Scientist: The target is the KH type-2 domain of small ribosomal subunit protein uS3 from Natranaerobius thermophilus: IREYIENKLFNADVSAIQIDRAANRIKVTLHTAKPGMVIGKGGSGVEKLRSDIENLTGKKVHINVMEVK

The starting nanobody, numbered sequentially along its chain, is: EVQLVESGGGVVQPGRSLRLSCAASGFTFSDYTMHWVRQAPGKGLEWIGNIFTGGTTIYNPSLKSLVTISRDDSTNTLYLQMNSLRAEDTAIYYCARANGIVFPLDDFEGYFDSWGKGTLVTVSS

A model of the two together, with the target as the first chain:
Amino acid sequence: IREYIENKLFNADVSAIQIDRAANRIKVTLHTAKPGMVIGKGGSGVEKLRSDIENLTGKKVHINVMEVK
Amino acid sequence: EVQLVESGGGVVQPGRSLRLSCAASGFTFSDYTMHWVRQAPGKGLEWIGNIFTGGTTIYNPSLKSLVTISRDDSTNTLYLQMNSLRAEDTAIYYCARANGIVFPLDDFEGYFDSWGKGTLVTVSS
Repeated sequence: IREYIENKLFNADVSAIQIDRAANRIKVTLHTAKPGMVIGKGGSGVEKLRSDIENLTGKKVHINVMEVK
Repeated sequence: EVQLVESGGGVVQPGRSLRLSCAASGFTFSDYTMHWVRQAPGKGLEWIGNIFTGGTTIYNPSLKSLVTISRDDSTNTLYLQMNSLRAEDTAIYYCARANGIVFPLDDFEGYFDSWGKGTLVTVSS
């Protein structure tokens, strides 16, 4: 999961990735200097990422995006 | 003690603009992502948008042509500018504090750690 996220978000300056797992859920917290790049127009970037991780893991995924300065 | 106090609501005519304020105290305002949320009568909560600590804004796609969020860290104040108001914009408007924005957006309320009491906006002729 982590390597996949790093490869997809290389240009978004993601400084940290936190992954919390529960039985049926995964929460991914992304710390980025460029939250707009992670989220994308209309949220399309983050929704694709969330869908991709759901497909990789078979679990429900929530993504929290936090901006770092 | 964390406090968020919204103001600027009232009755406005359709087509007009309105700017809401949220006065923050009891915490380091510049360290938090701030959100605006609204609730129309008889409806669930609707997320309007957020502003990150660095000033980046993300908006609900259905509202982004109508709203602008800004913040003034020197006065600990969050703002919501609303334009071209319509009757469906009648709602109680809340500001909320969080540590980011969570997707999917329909799960947002579990990630806010503080809420204001709200300010009522009524759009009526």

Colleague: All structures and effects of sequence changes here are inferred from computational predictions, not measured.

Scientist: How does the nanobody mutant F52W/T57K/I101V/F103Y fare?

Colleague: Predicted binding is impaired, so the starting design remains the parent sequence. Its F52 in CDR2 and F103 in CDR3 both rest against target I39 and V65, while its T57 makes no steady contact. The mutant has no reliable placement. A bulkier ring or an added hydroxyl may suit that nonpolar patch poorly, but no edit is isolated.

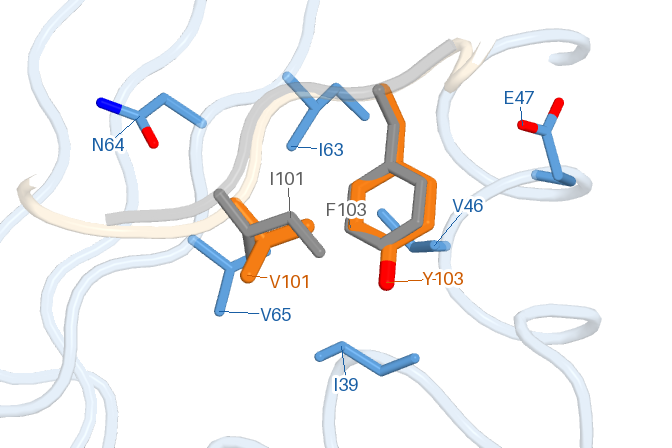
F103Y and I101V near target I39, V46 and V65, with old side chains gray, new ones orange and target residues blue. These views use one predicted model apiece and draw its polar contacts as dashes; the description keeps to bonds found in a majority of the models.

Scientist: Does F52Y/F103M give better affinity than the parent sequence?

Colleague: No, poorer predicted affinity, with an uncertain binding position. Together, the binder's original phenylalanines cover target P35, I39, V46, V65 and E67. Tyrosine adds a polar group and methionine replaces a flat ring with a flexible chain, so either might loosen the fit.

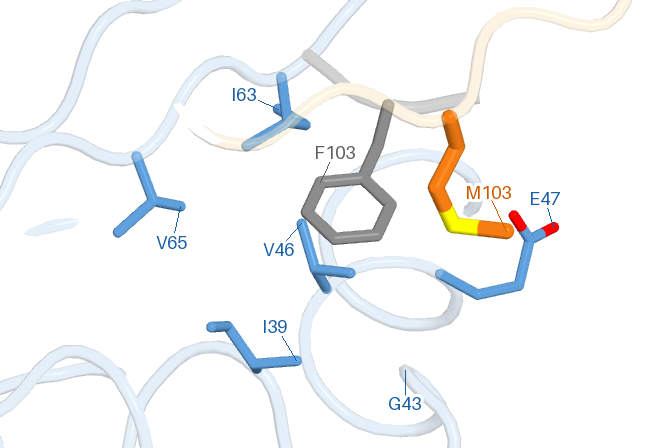
F103M beside target I39, V46, I63 and V65.

Scientist: Can G54Y/P104F out-bind the parent sequence?

Colleague: No, it is predicted to fall short. In the parent sequence, the G54 backbone hydrogen-bonds to target E67, and P104 lies against target R50 and H62. The mutant's contacts are unresolved. Glycine permits unusual backbone angles and proline restricts them, so either replacement could reshape a loop.

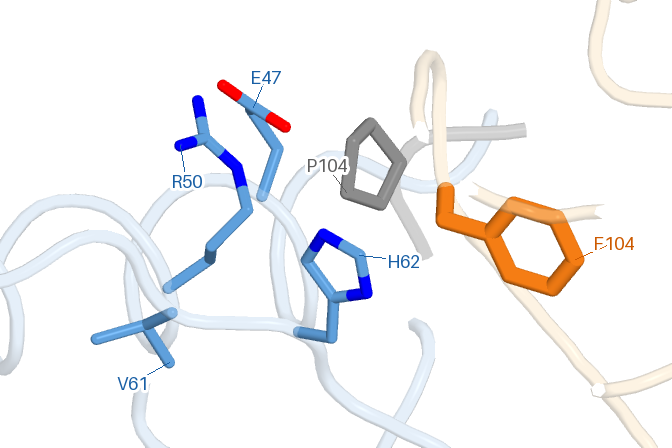
P104F beside target R50 and H62.

Scientist: What happens to binding with G54Y/T56N/I58F/D107S?

Colleague: Predicted binding improves, and this becomes the parent sequence. Binder Y54 keeps the backbone bond to target E67 and adds packing along E67, V68 and K69. Binder F58 still touches target I39 but also reaches G42 and G43, glycines that leave room for a ring. Binder N56 and S107 retain hydrogen bonds to target E67 and H62 respectively, though binder F52 loses target V65. The wider aromatic coverage plausibly helps, without any edit earning sole credit. Since G54Y is tolerated here, P104F looks the likelier problem in the previous mutant.

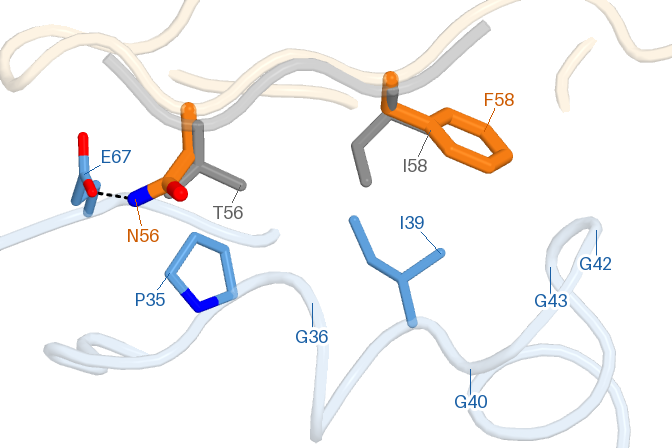
I58F and T56N with target P35, I39, G42, G43 and E67.

Scientist: Does Y54R/N99I/I101S/V102Y raise affinity over this new parent sequence?

Colleague: No, modelled affinity is far poorer, and no dependable complex emerges. The edits remove the binder's new Y54 ring and alter a CDR3 stretch that follows the target strand from H62 to M66. There, binder I101 pairs backbone to backbone with target V65. Serine favors a strand shape less than isoleucine does, which might weaken that pairing.

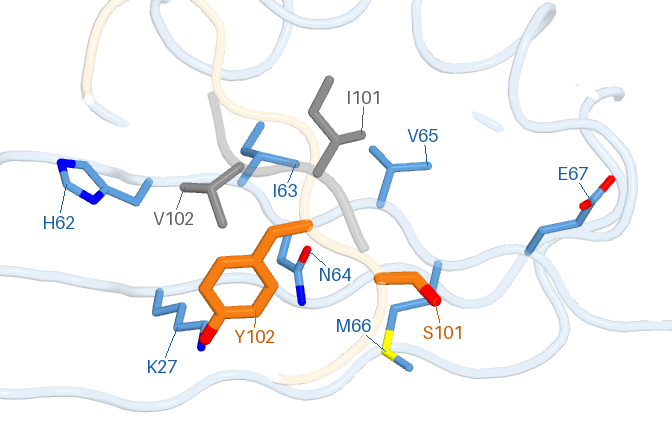
I101S and V102Y laid onto the earlier design's pose, near target H62, N64 and V65.

Scientist: Can I101V/F103L/L105K/S107K bind more tightly than the parent sequence?

Colleague: No, it falls far short in the prediction, with no trustworthy docking. Leucine may not fill the space binder F103 occupies against target I39, V46 and V65. Binder L105 only grazes target E47, but S107 hydrogen-bonds to target H62, and a long, charged lysine may not reproduce that bond.

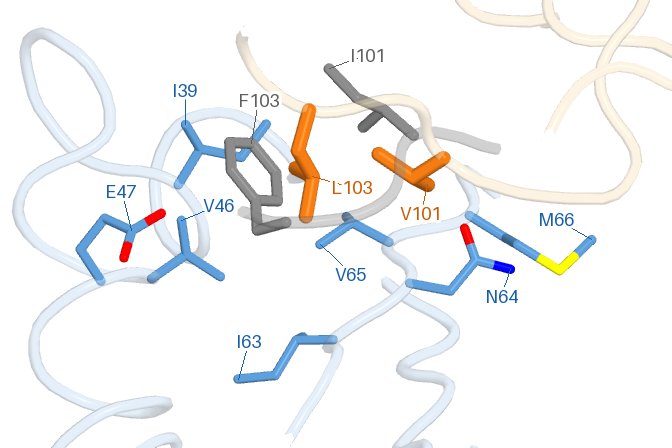
F103L and I101V overlaid on the earlier pose, near target I39, V46 and V65.

Scientist: How would you characterise N56S/D106S?

Colleague: Computed binding improves, so both edits carry forward. Binder S56 keeps the hydrogen bond to target E67 while giving up asparagine's packing against P35 and E67. Elsewhere, binder F52 regains target V65, the binder's G55 backbone bonds to target E67, and binder P61 meets target G42. The smaller serine may let CDR2 settle better. Binder position 106 has no steady contact before or after, so contacts cannot explain any contribution from it.

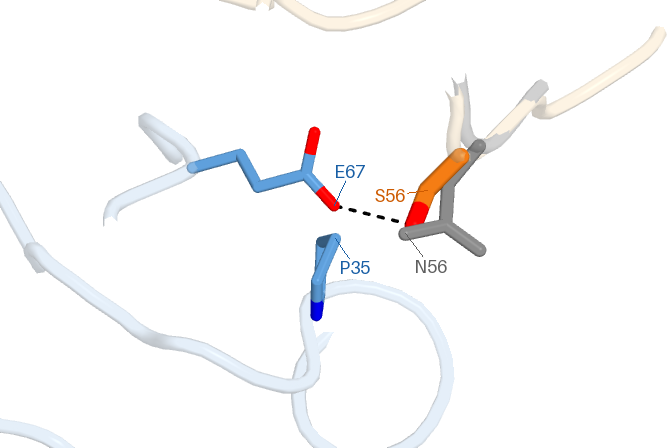
N56S beside target P35 and E67.

Scientist: Is affinity better with Y54F/P104K/L105V than with the parent sequence?

Colleague: No, it is expected to be far poorer, and the new contacts cannot be assigned. Binder position 54 keeps its ring, and L105 is peripheral to begin with. P104K, however, swaps a rigid residue for a positive charge beside target R50, so repulsion or a looser loop is a plausible cause.

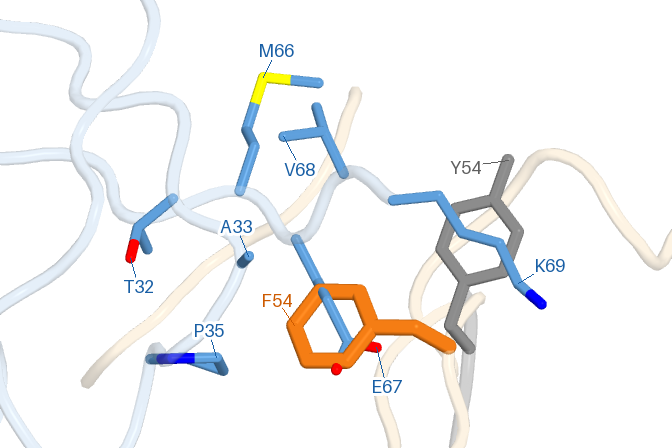
Y54F overlaid on the earlier pose, near target E67, V68 and K69.

Scientist: Can F52R/G100F/P104Y out-bind the parent sequence?

Colleague: No, it is predicted to fall far short, with no clear binding arrangement. Arginine brings charge to where binder F52 meets nonpolar target P35, I39 and V65. Binder G100 only brushes target N64 to M66, and rings there and at position 104 might crowd the strand or distort CDR3.

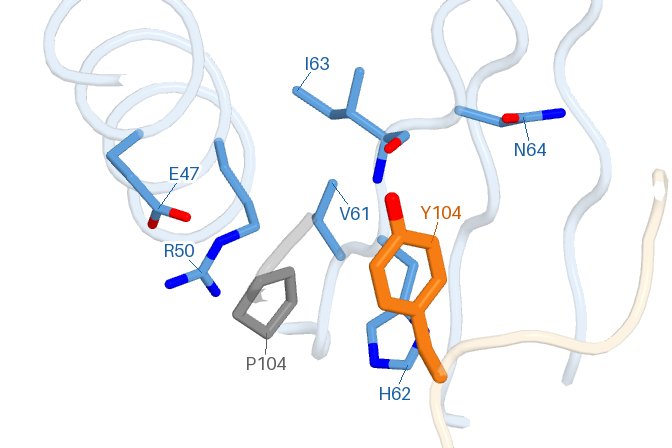
P104Y overlaid on the earlier pose, near target R50 and H62.

Scientist: What is the binding outcome of T53S/G55D/I101V/V102T?

Colleague: Predicted binding is greatly impaired. Binder V101 preserves the strand pairing, but T102 trades valine's packing against target H62 and N64 for a hydrogen bond to N64. Binder positions 55 and 56 lose their bonds to target E67, perhaps because the new aspartate repels it. Binder F52 and Y54 also lose target V65 and V68 respectively. Bonds from binder S53 to target E67, and a new salt bridge from binder D31 to target K69, apparently do not compensate.

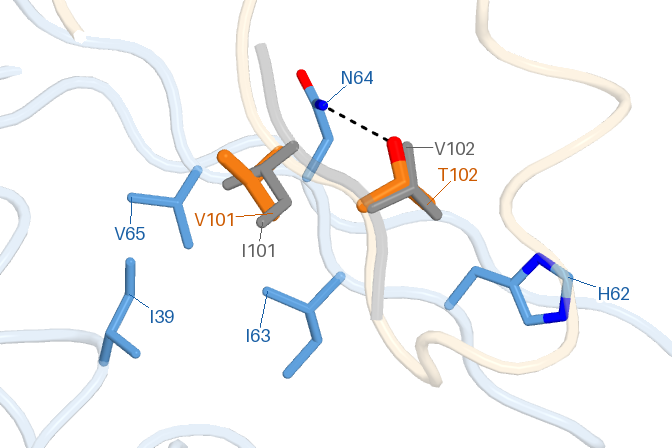
I101V and V102T beside target H62, N64 and V65.

Scientist: Does Y54W/F58S improve on the parent sequence's affinity?

Colleague: No, computed affinity is far poorer, and the mutant cannot be placed with confidence. Serine is probably too small to replace binder F58 across target I39, G42 and G43. Tryptophan may also fit less well than tyrosine along target E67 to K69, and the effects cannot be separated.

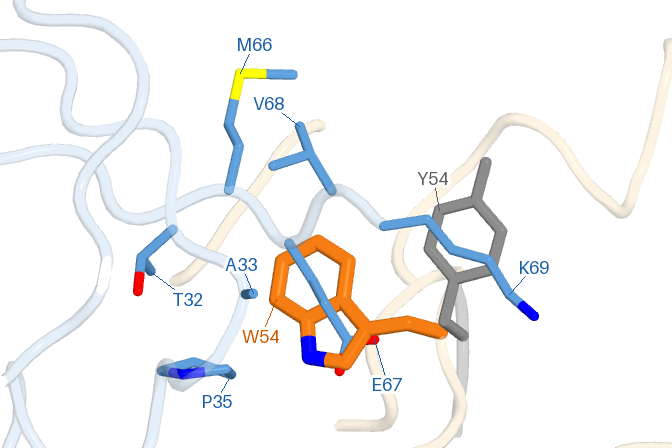
Y54W overlaid on the earlier pose, near target E67, V68 and K69.

Scientist: Can I101Q/F103L beat the parent sequence?

Colleague: No, modelled binding falls far short, leaving the geometry uncertain. The binder's I101 and F103 form backbone bonds with target V65 and I63. Those bonds need no particular side chain, but may depend on side chains holding the loop in position. Both mutants containing F103L fare badly, though both also change position 101.

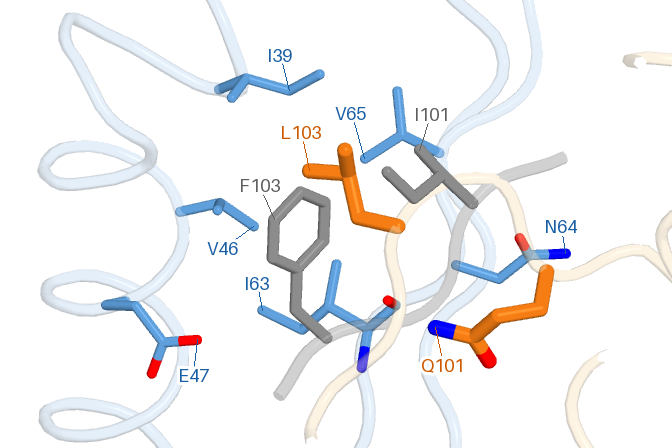
F103L and I101Q overlaid on the earlier pose, near target I39, I63 and V65.

Scientist: How does I101Y/P104F affect binding?

Colleague: It greatly impairs predicted binding and yields no reliable contacts. Large rings replace binder I101, which bonds to target N64 and V65, and binder P104, which sits against target R50 and H62. Another setback involving P104F suggests that the proline's shape matters more than extra surface.

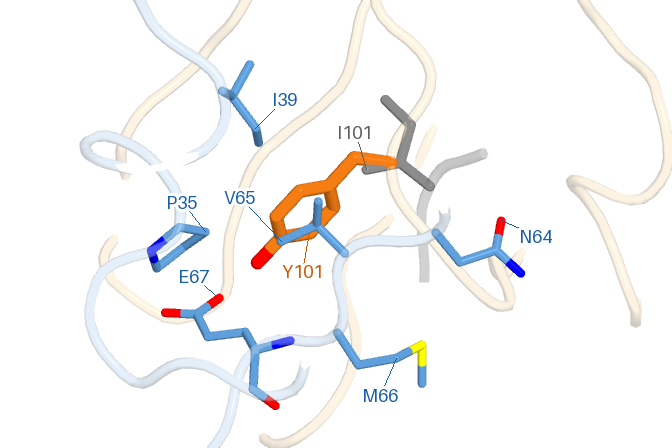
I101Y near target N64, V65 and M66.

Scientist: Does F52L/I101T/V102F/P104T give better affinity than the parent sequence?

Colleague: No, far poorer predicted affinity, without a well-defined complex. The binder loses its ring against target P35 and I39, while much of the segment lining target H62 to V65 changes. Staying hydrophobic at binder positions 52 and 102 may not suffice if the shapes differ, though the threonines could also be responsible.

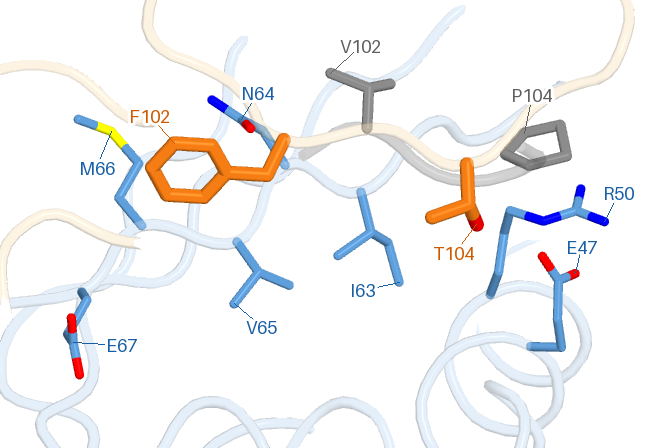
P104T and V102F overlaid on the earlier pose, near target R50, I63 and N64.

Scientist: Can F52R/S107N out-bind the parent sequence?

Colleague: No, it is expected to fall far short, and its orientation is unclear. Binder S107 only skims target H62 in the parent sequence, whereas F52 contacts target P35, I39, V65 and E67. Losing that ring is the likelier cause, even though arginine could in principle pair with the glutamate.

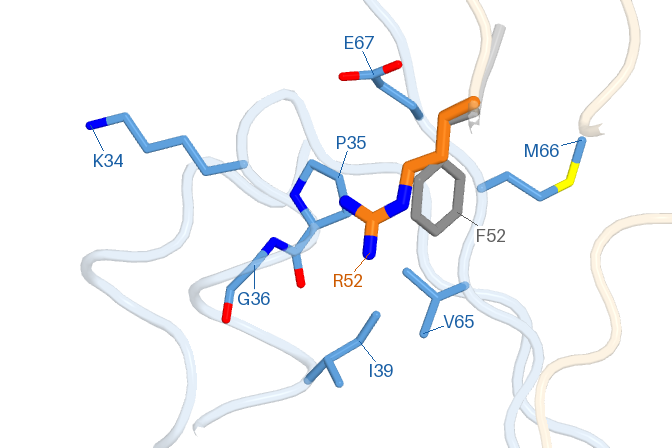
F52R overlaid on the earlier pose, near target P35, I39, V65 and E67.

Scientist: What does G55S/S107T/F112L do to binding?

Colleague: Predicted binding improves, and the edits are kept. Binder T107, with its extra methyl group, now rests against target H62, while binder S55 preserves the backbone bond to target E67. Binder P61 loses target G42, and binder position 112 has no steady contact either way. The threonine packing is a plausible explanation, but it is not isolated.

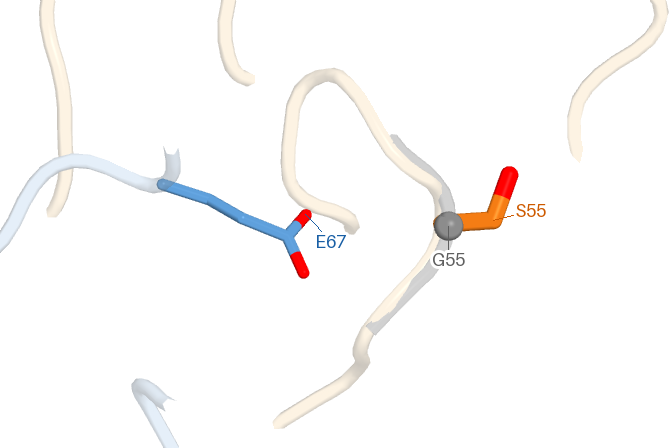
G55S beside target E67.

Scientist: Which design is best overall?

Colleague: That mutant, which is predicted to bind far better than the starting nanobody. Relative to the start, it carries G54Y/G55S/T56S/I58F/D106S/D107T/F112L, and its interface is confidently modelled.

Its sequence is: EVQLVESGGGVVQPGRSLRLSCAASGFTFSDYTMHWVRQAPGKGLEWIGNIFTYSSTFYNPSLKSLVTISRDDSTNTLYLQMNSLRAEDTAIYYCARANGIVFPLSTFEGYLDSWGKGTLVTVSS

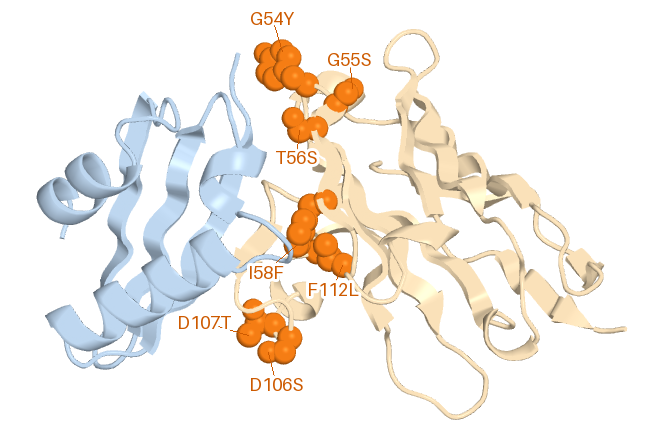
The final complex, with the target pale blue, the binder pale orange and side chains that differ from the start as orange spheres.

Scientist: What does this target want from a binder?

Colleague: The predictions favor a CDR3 that pairs with the target strand at I63 and V65, keeping binder I101, V102, F103 and P104. They favor phenylalanines at binder positions 52, 58 and 103 around target I39, and tyrosine at 54 along target E67 to K69. Small, uncharged residues at binder positions 55 and 56 suit hydrogen bonding to target E67, while binder T107 and Y111 lie against target H62.

They disfavor mutants that replace the binder's phenylalanines at the interface, remove P104, or put charge at positions 52 or 55. Because every mutant combines edits, these preferences are inferences about individual positions.